The starting design is a 77-residue minibinder directed at a cytotoxin from the Terrabacteria group. It lays its third strand alongside the target's N-terminal strand, while neighbouring side chains reach onto a target helix.

Target sequence: MIVGRTERFKRAAKKLSREDRARLDRALERFAQNPSHPSLGVKRIQATDRIWEGRASDSLRFTFERIEAGIVLRNVGAHDETLKNP

Starting binder: DMETMLRLLNEVKELVAAGNTVFVKMIQRGNNYFAQIKVNGEEPGEEVKITKEEFDALIAELQKLPVTIFLIDEPEQ

Folding the sequences together gives this model.
Amino acid sequence: MIVGRTERFKRAAKKLSREDRARLDRALERFAQNPSHPSLGVKRIQATDRIWEGRASDSLRFTFERIEAGIVLRNVGAHDETLKNP
Amino acid sequence: DMETMLRLLNEVKELVAAGNTVFVKMIQRGNNYFAQIKVNGEEPGEEVKITKEEFDALIAELQKLPVTIFLIDEPEQ
Repeated sequence: MIVGRTERFKRAAKKLSREDRARLDRALERFAQNPSHPSLGVKRIQATDRIWEGRASDSLRFTFERIEAGIVLRNVGAHDETLKNP
Repeated sequence: DMETMLRLLNEVKELVAAGNTVFVKMIQRGNNYFAQIKVNGEEPGEEVKITKEEFDALIAELQKLPVTIFLIDEPEQ
């Protein structure tokens, strides 16, 4: 599958510490192998029709939407940030 | 002038046939294009510079394989 990124996601990812970027990268690799892995907590965001959320760590969330070829990453950050701007 | 793309594609095919989980980062930095193969559980491979033509062709070929392609667009600096 293809994993794309929005401009907003790229900007948000640049703000992450080196350690949180490593956590994000590992979470995305886990997602690619098994999107249903319980640790990722993947779920659709109730206020949206097409936006999904996953967990990179206890405090770090990422959002995405599905496309035919895979997913497009939309945002990453603290839970409140990704909820406010999915 | 697809020599590097074909080498990378064959390498990915061999890794998949051996039973590995393979990720491929397709990286654009301005007008420069790179591919990086990562086998799950191992350190990432080297970033290999390729042409835009090879980059587009490699993405198309990799979509036919059971691999994950990460599209990455970064500034040149």

Binder Val67, Ile69 and Leu71 pair through their backbones with target Met1 and Val3. Binder Ile69 and Leu71 also cover target Ile2, while binder Phe70 lies against target Val3 and Leu28. At the helix, binder Phe23 rests on target Glu29 and Gln33, and binder Lys38 forms a salt bridge with that glutamate.

All structures and changes in binding here are computed, and none has been checked by experiment. Each mutant is made from, and compared with, the best design so far, which I call the template.

## Mutant 1: T68Y, I72W, P75Q

After T68Y, I72W and P75Q, the binder is predicted to bind more loosely. On the third strand, Tyr68 keeps target Ala32 but trades Met1 for Gln33, and Trp72 spreads from target Arg5 onto Val3 and Leu73. Gln75, in the tail, only grazes the target. The aromatics may be too bulky for the paired strands, though no single mutation can be blamed.

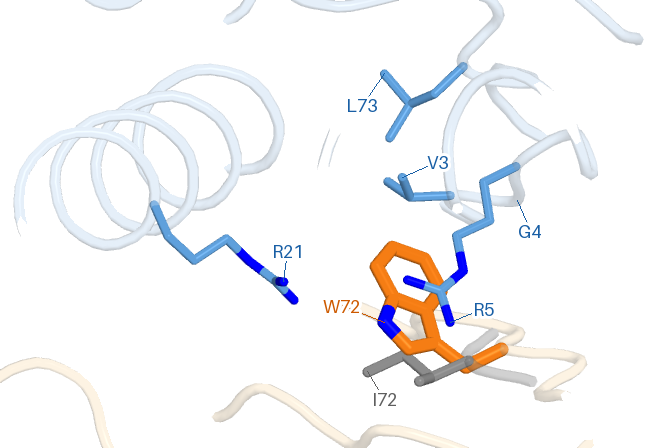
I72W near target Val3, Arg5 and Leu73, with the old side chain gray, the new one orange and target residues blue. Each close-up shows one of several predicted models, with close polar atoms joined by dashes; only those that persist from model to model count as bonds in the text.

## Mutant 2: K25Y, E76P

The variant with K25Y and E76P is computed to be the stronger binder, and becomes the template. On the first strand, Lys25 had no lasting contact, whereas Tyr25 hydrogen-bonds to target Glu29. A phenolic hydroxyl on a rigid ring suits a carboxylate and plausibly explains the gain. Neither residue at tail position 76 engages the target steadily here, but the proline could contribute by stiffening the chain.

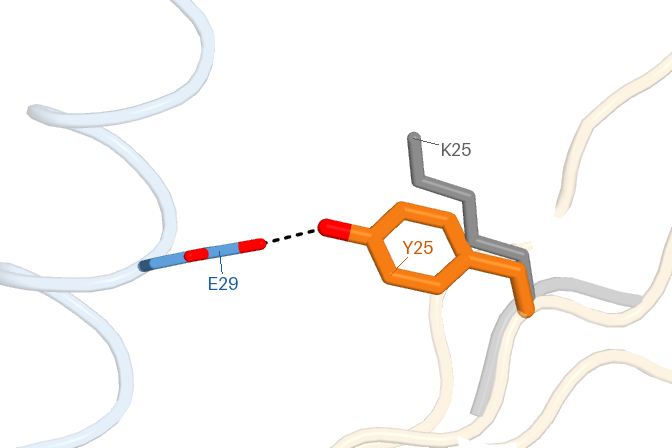
K25Y beside target Glu29.

## Mutant 3: Y25R, F70H, I72Y

Given Y25R, F70H and I72Y, the binder is expected to bind far worse. No reliable pose emerges, so I can only describe what is replaced: Tyr25 with its bond to target Glu29, Phe70 against target Val3, Leu28 and Glu29, and Ile72 against target Arg5. Polar histidine seems a poor match for the hydrophobic patch, but it shares suspicion with the other mutations.

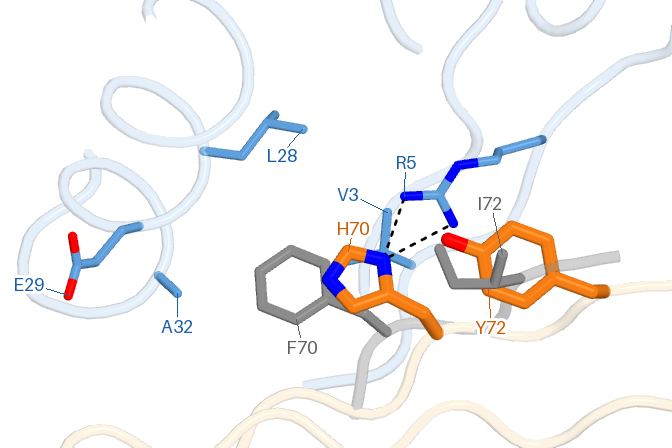
F70H and I72Y with target Val3, Arg5, Leu28 and Glu29.

## Mutant 4: F23N, T68W, I69V

With F23N, T68W and I69V, the predicted association is much weaker, and the binder's placement is uncertain. Asparagine removes the broad ring that covered target Glu29 and Gln33. Tryptophan adds bulk where Thr68 fitted against target Met1 and Ala32, and valine shortens the side chain over target Ile2. Any of these could unsettle the fit.

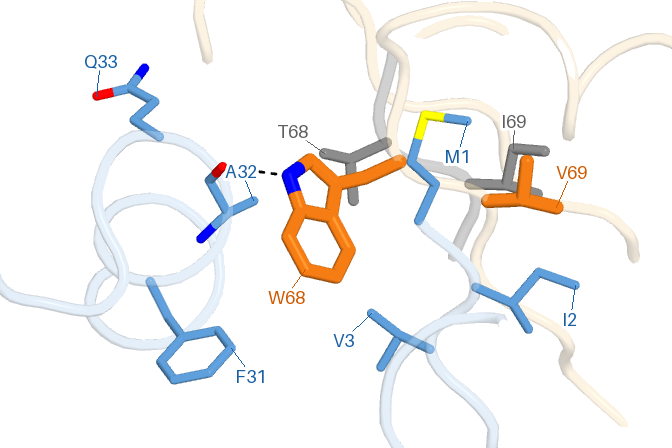
T68W and I69V near target Met1, Ile2 and Ala32.

## Mutant 5: L71T

After L71T alone, the binder is predicted to bind far more loosely. Thr71 keeps the backbone pairing with target Val3 and adds a hydrogen bond to that backbone, but loses leucine's packing on target Ile2. Elsewhere, binder Phe23 gains target Ala32, while binder Ile72 and Asp73 let go of target Arg5 and binder Asn40 releases Gln33. I infer that hydrophobic cover at position 71 is worth much more than the added polar bond.

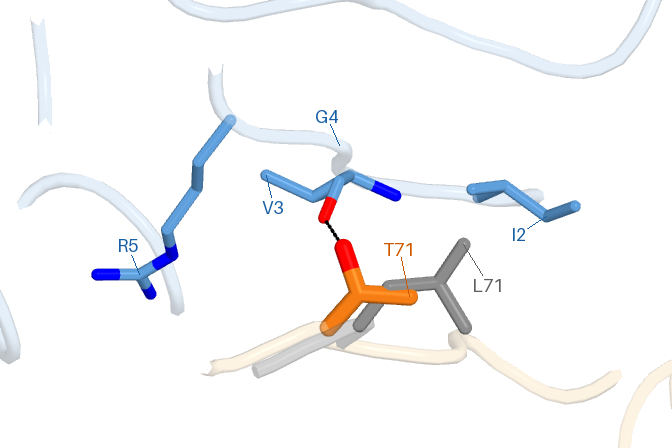
L71T opposite target Ile2, Val3 and Gly4.

## Mutant 6: L62G

The L62G variant is predicted to be neither stronger nor weaker, so the template stays. Position 62 lies in the binder's second helix and has no persistent target contact as leucine or glycine. Glycine generally destabilizes helices, but any such cost does not show in this comparison.

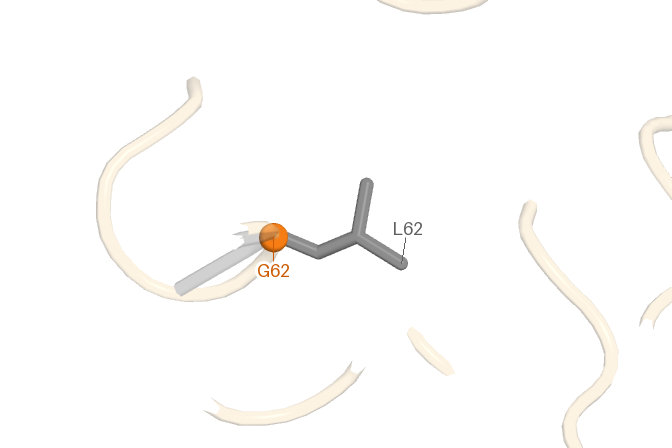
L62G, with no target residue near enough to draw.

## Mutant 7: Y25T, N40S, Q63Y

If the binder receives Y25T, N40S and Q63Y, it is expected to bind far worse. The complex cannot be modelled with confidence. Tyr25 and loop residue Asn40 hydrogen-bonded to target Glu29 and Gln33 respectively, and their shorter replacements may not reach. Tyrosine also puts a ring where Gln63, on the second helix, met target Ile2. The effects cannot be separated.

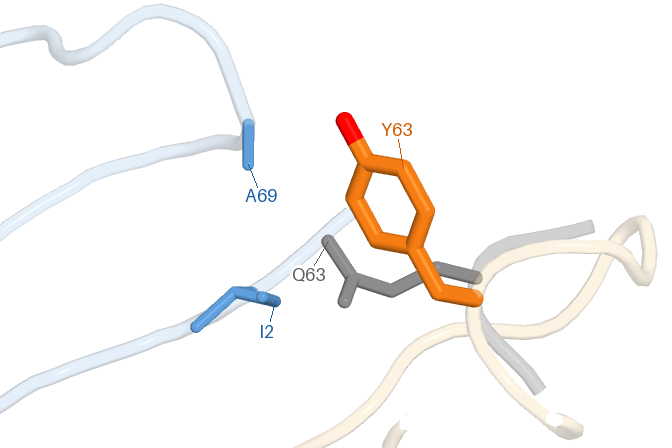
Q63Y near target Ile2 and Ala69.

## Mutant 8: F23H, N40Y, I69Q

The target is predicted to associate far less readily with the F23H, N40Y, I69Q variant, which has no dependable pose. Hydrophobic side chains turn polar at both the target helix (position 23) and target Ile2 (position 69), and the amide that bonded to target Gln33 goes too. Lost nonpolar packing is a reasonable guess at the cause.

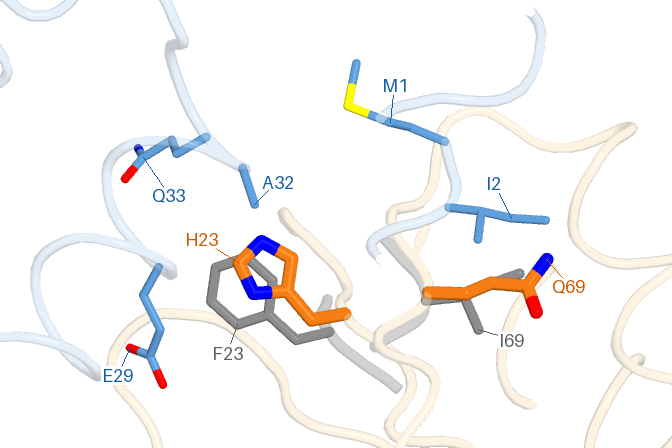
I69Q and F23H with target Ile2, Glu29 and Gln33.

## Mutant 9: F70R

After F70R, predicted binding is much looser, and the binder finds no convincing position. Phe70 spanned target Val3 on the strand and Leu28 and Glu29 on the helix. Arginine might seem a good partner for that glutamate, but it would bring a charge against valine and leucine. This single mutation argues that the site needs a hydrophobic group.

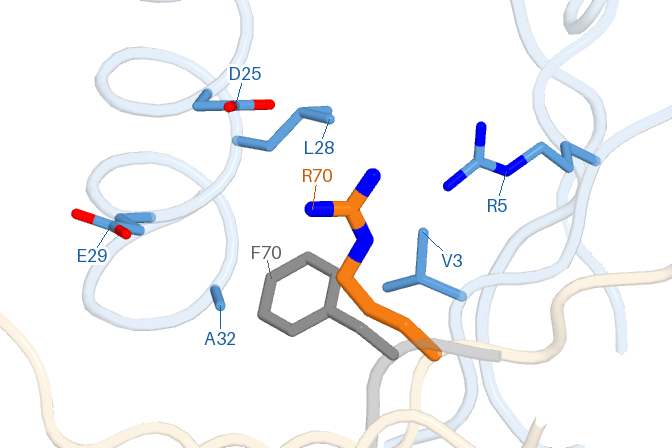
F70R among target Val3, Arg5, Leu28 and Glu29.

## Mutant 10: F23Y, L71M

The F23Y, L71M variant is computed to be a much weaker binder. Both mutations look conservative, yet the pose becomes unreliable. One adds a hydroxyl to the ring on target Glu29 and Gln33, and the other replaces branched leucine with flexible methionine over target Ile2. Mutant 5 makes me suspect position 71, but this pair cannot settle it.

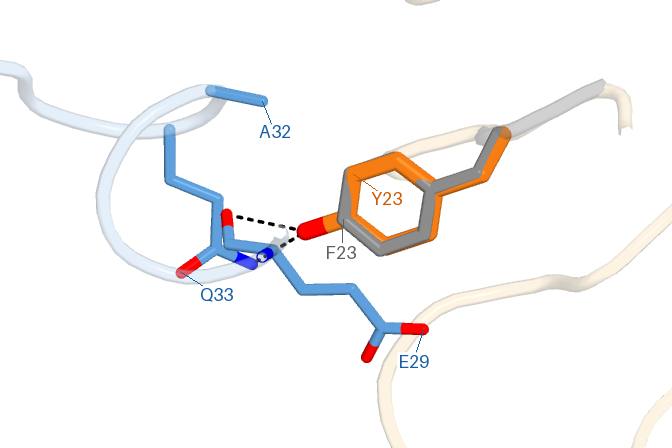
F23Y beside target Glu29, Ala32 and Gln33.

## Mutant 11: K38R

Given K38R, the binder is predicted to bind worse. From the second strand, Arg38 packs against target Glu29 and forms a salt bridge with it just as lysine did, and binder Phe23 even picks up target Ala32. The contacts do not explain the decline.

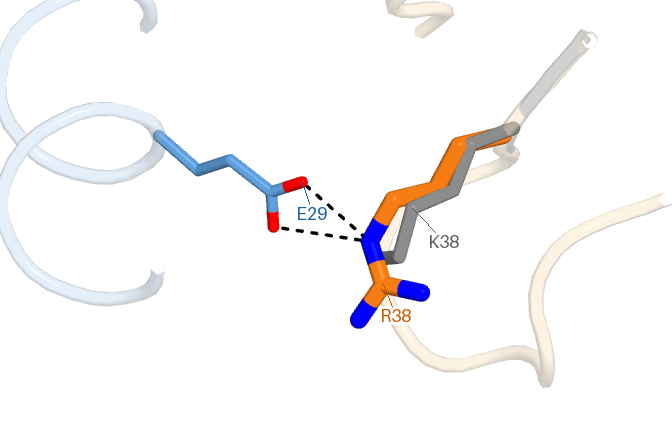
K38R next to target Glu29.

## Mutant 12: K38R, T68W

With K38R and T68W together, the predicted association is far weaker, and no trustworthy complex forms. Arg38 alone was less damaging and kept its salt bridge, so the further loss points to Trp68, at least in this combination. The indole is probably too large for threonine's place against target Met1 and Ala32.

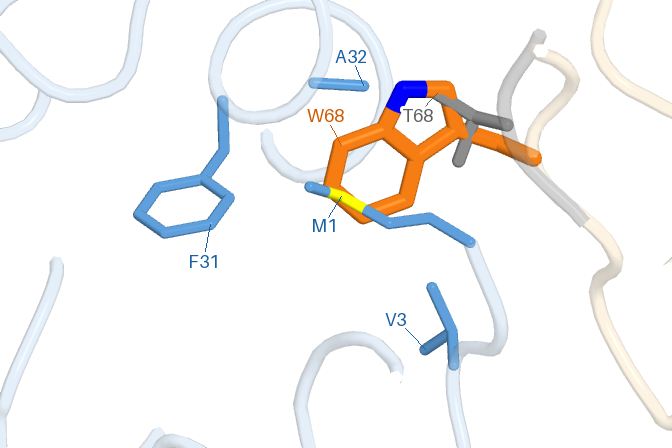
T68W near target Met1, Phe31 and Ala32.

## Mutant 13: N10E, E47L, L62G

After N10E, E47L and L62G, the binder is predicted to bind tighter, and all three carry forward into the new template. None of these positions, in the first helix, a loop and the second helix, holds a steady contact before or after. Instead, binder Phe23 gains target Ala32, Leu71 gains target Gly4 and Gln77 gains target Arg21. Binder Asp73 leaves the like-charged target Glu7, although its bond to target Arg5 is lost, as is that of binder Asn40 to target Gln33.

The effect appears indirect. L62G was neutral alone, which suggests a role for the other mutations or for the combination.

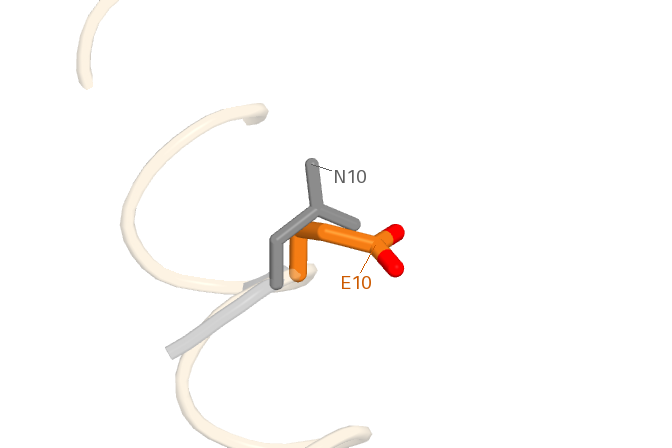
N10E, with no target residue within drawing range.

## Mutant 14: F23Y, T68V, I69V

The variant carrying F23Y, T68V and I69V is predicted to be the weaker binder. Tyr23 hydrogen-bonds to target Gln33, as binder Asn40 does again, but the ring loses target Ala32. Val68 gives up target Met1, while Val69 preserves both the strand pairing and the contact with target Ile2. As in mutant 5, added hydrogen bonding seems not to repay lost packing.

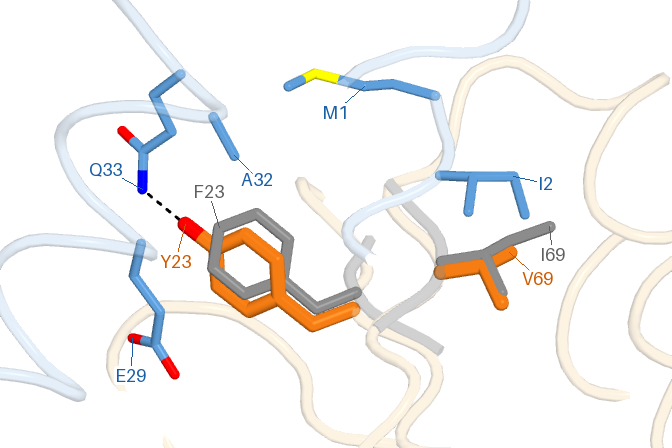
I69V and F23Y with target Ile2, Ala32 and Gln33.

## Mutant 15: P75D, P76Y

If the tail is given P75D and P76Y, the binder is expected to bind worse. Pro75 only brushed target Arg21, whereas Asp75 forms salt bridges with target Lys10 and Lys14. However, Tyr76 loses the hold that Pro76 has on target Asp25 in this template. Binder Gln77 releases target Arg21, Ala22 and Asp25, and binder Asp73 again approaches target Glu7. Without its prolines the tail seems to take another route, where exposed salt bridges do not compensate.

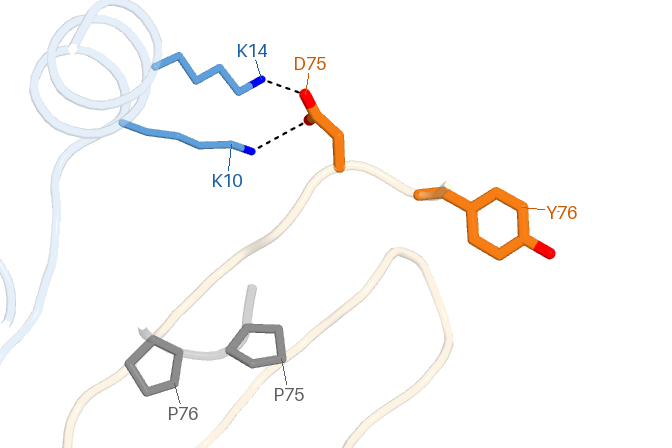
P75D and P76Y near target Lys10 and Lys14, with the old binder laid onto the new pose.

## Mutant 16: V67W, L71R, D73E

With V67W, L71R and D73E, the computed association is far weaker and the binding mode is unresolved. Val67 began the backbone pairing at target Met1, Leu71 covered target Ile2 and Gly4, and Asp73 lightly touched target Lys10 and Lys14. A charge at position 71 is my main suspect, given the result with threonine, though it is not tested alone.

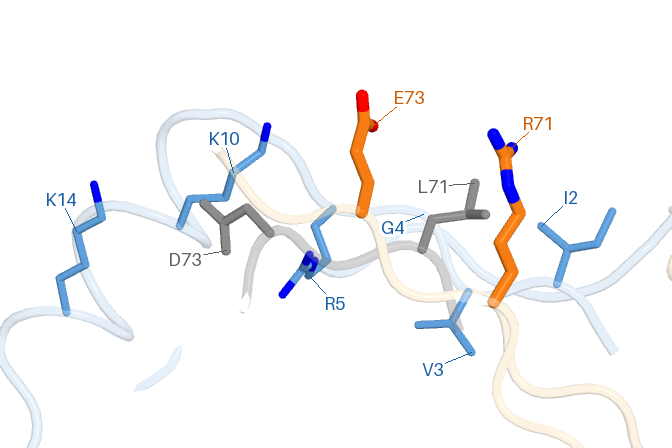
L71R and D73E with target Ile2, Gly4, Lys10 and Lys14.

## Mutant 17: I72N

After I72N, the binder is computed to bind tighter, and the mutation is kept. Ile72 merely leaned against target Arg5, whereas Asn72 hydrogen-bonds to it. A compact amide appears to suit this charged neighbour at the strand's end better than a hydrocarbon does.

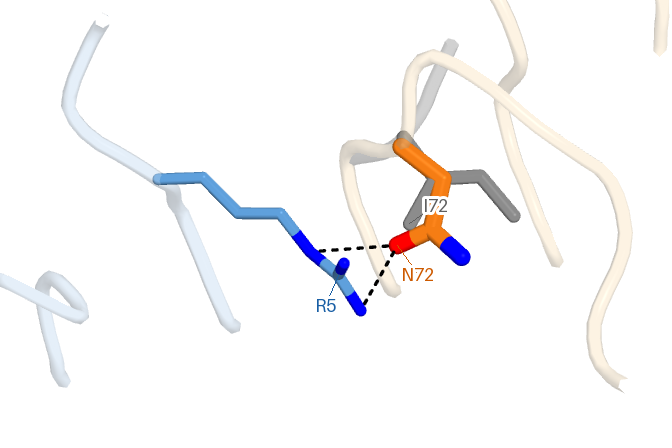
I72N beside target Arg5.

## The final design and what the target wants

Mutant 17 is the best design overall, predicted to bind far better than the start, with a confidently modelled interface. It carries N10E, K25Y, E47L, L62G, I72N and E76P.

Final binder: DMETMLRLLEEVKELVAAGNTVFVYMIQRGNNYFAQIKVNGEEPGELVKITKEEFDALIAEGQKLPVTIFLNDEPPQ

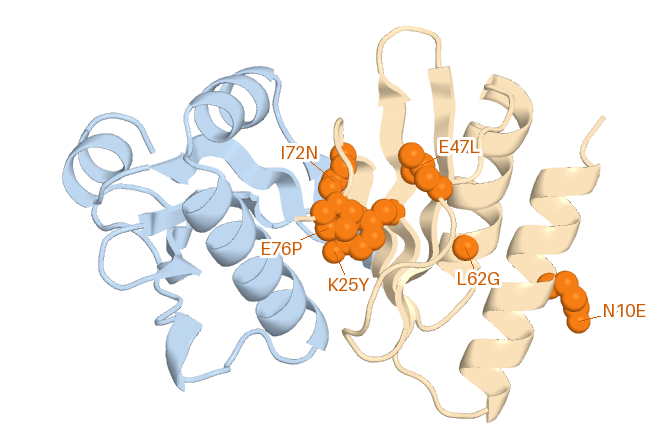
The whole final complex, with the target pale blue, the binder pale orange and side chains that differ from the start as orange spheres.

The predictions favor a binder strand paired with target Met1 and Val3 through positions 67, 69 and 71. Hydrophobic side chains carry this core: Ile69 and Leu71 over target Ile2, and Phe70 against target Val3 and Leu28. Position 68 appears to want something small, like threonine, and position 72 a compact hydrogen-bonding partner for target Arg5.

At the target helix, they favor Phe23 across Glu29, Ala32 and Gln33, with binder Tyr25 and Lys38 both engaging the glutamate. The binder's tail does best with its prolines retained, Pro76 and Gln77 lying near target Asp25, and Asp73 and Glu74 pairing with target Lys14 and Arg21.

The clearest things to avoid, each tested alone, are arginine at 70, threonine at 71 and, less severely, arginine at 38. Large aromatics at 68 or 72 and replacements for Phe23 also fare poorly, though only in combinations. Here, new polar contacts accompany better predicted binding when the existing packing survives.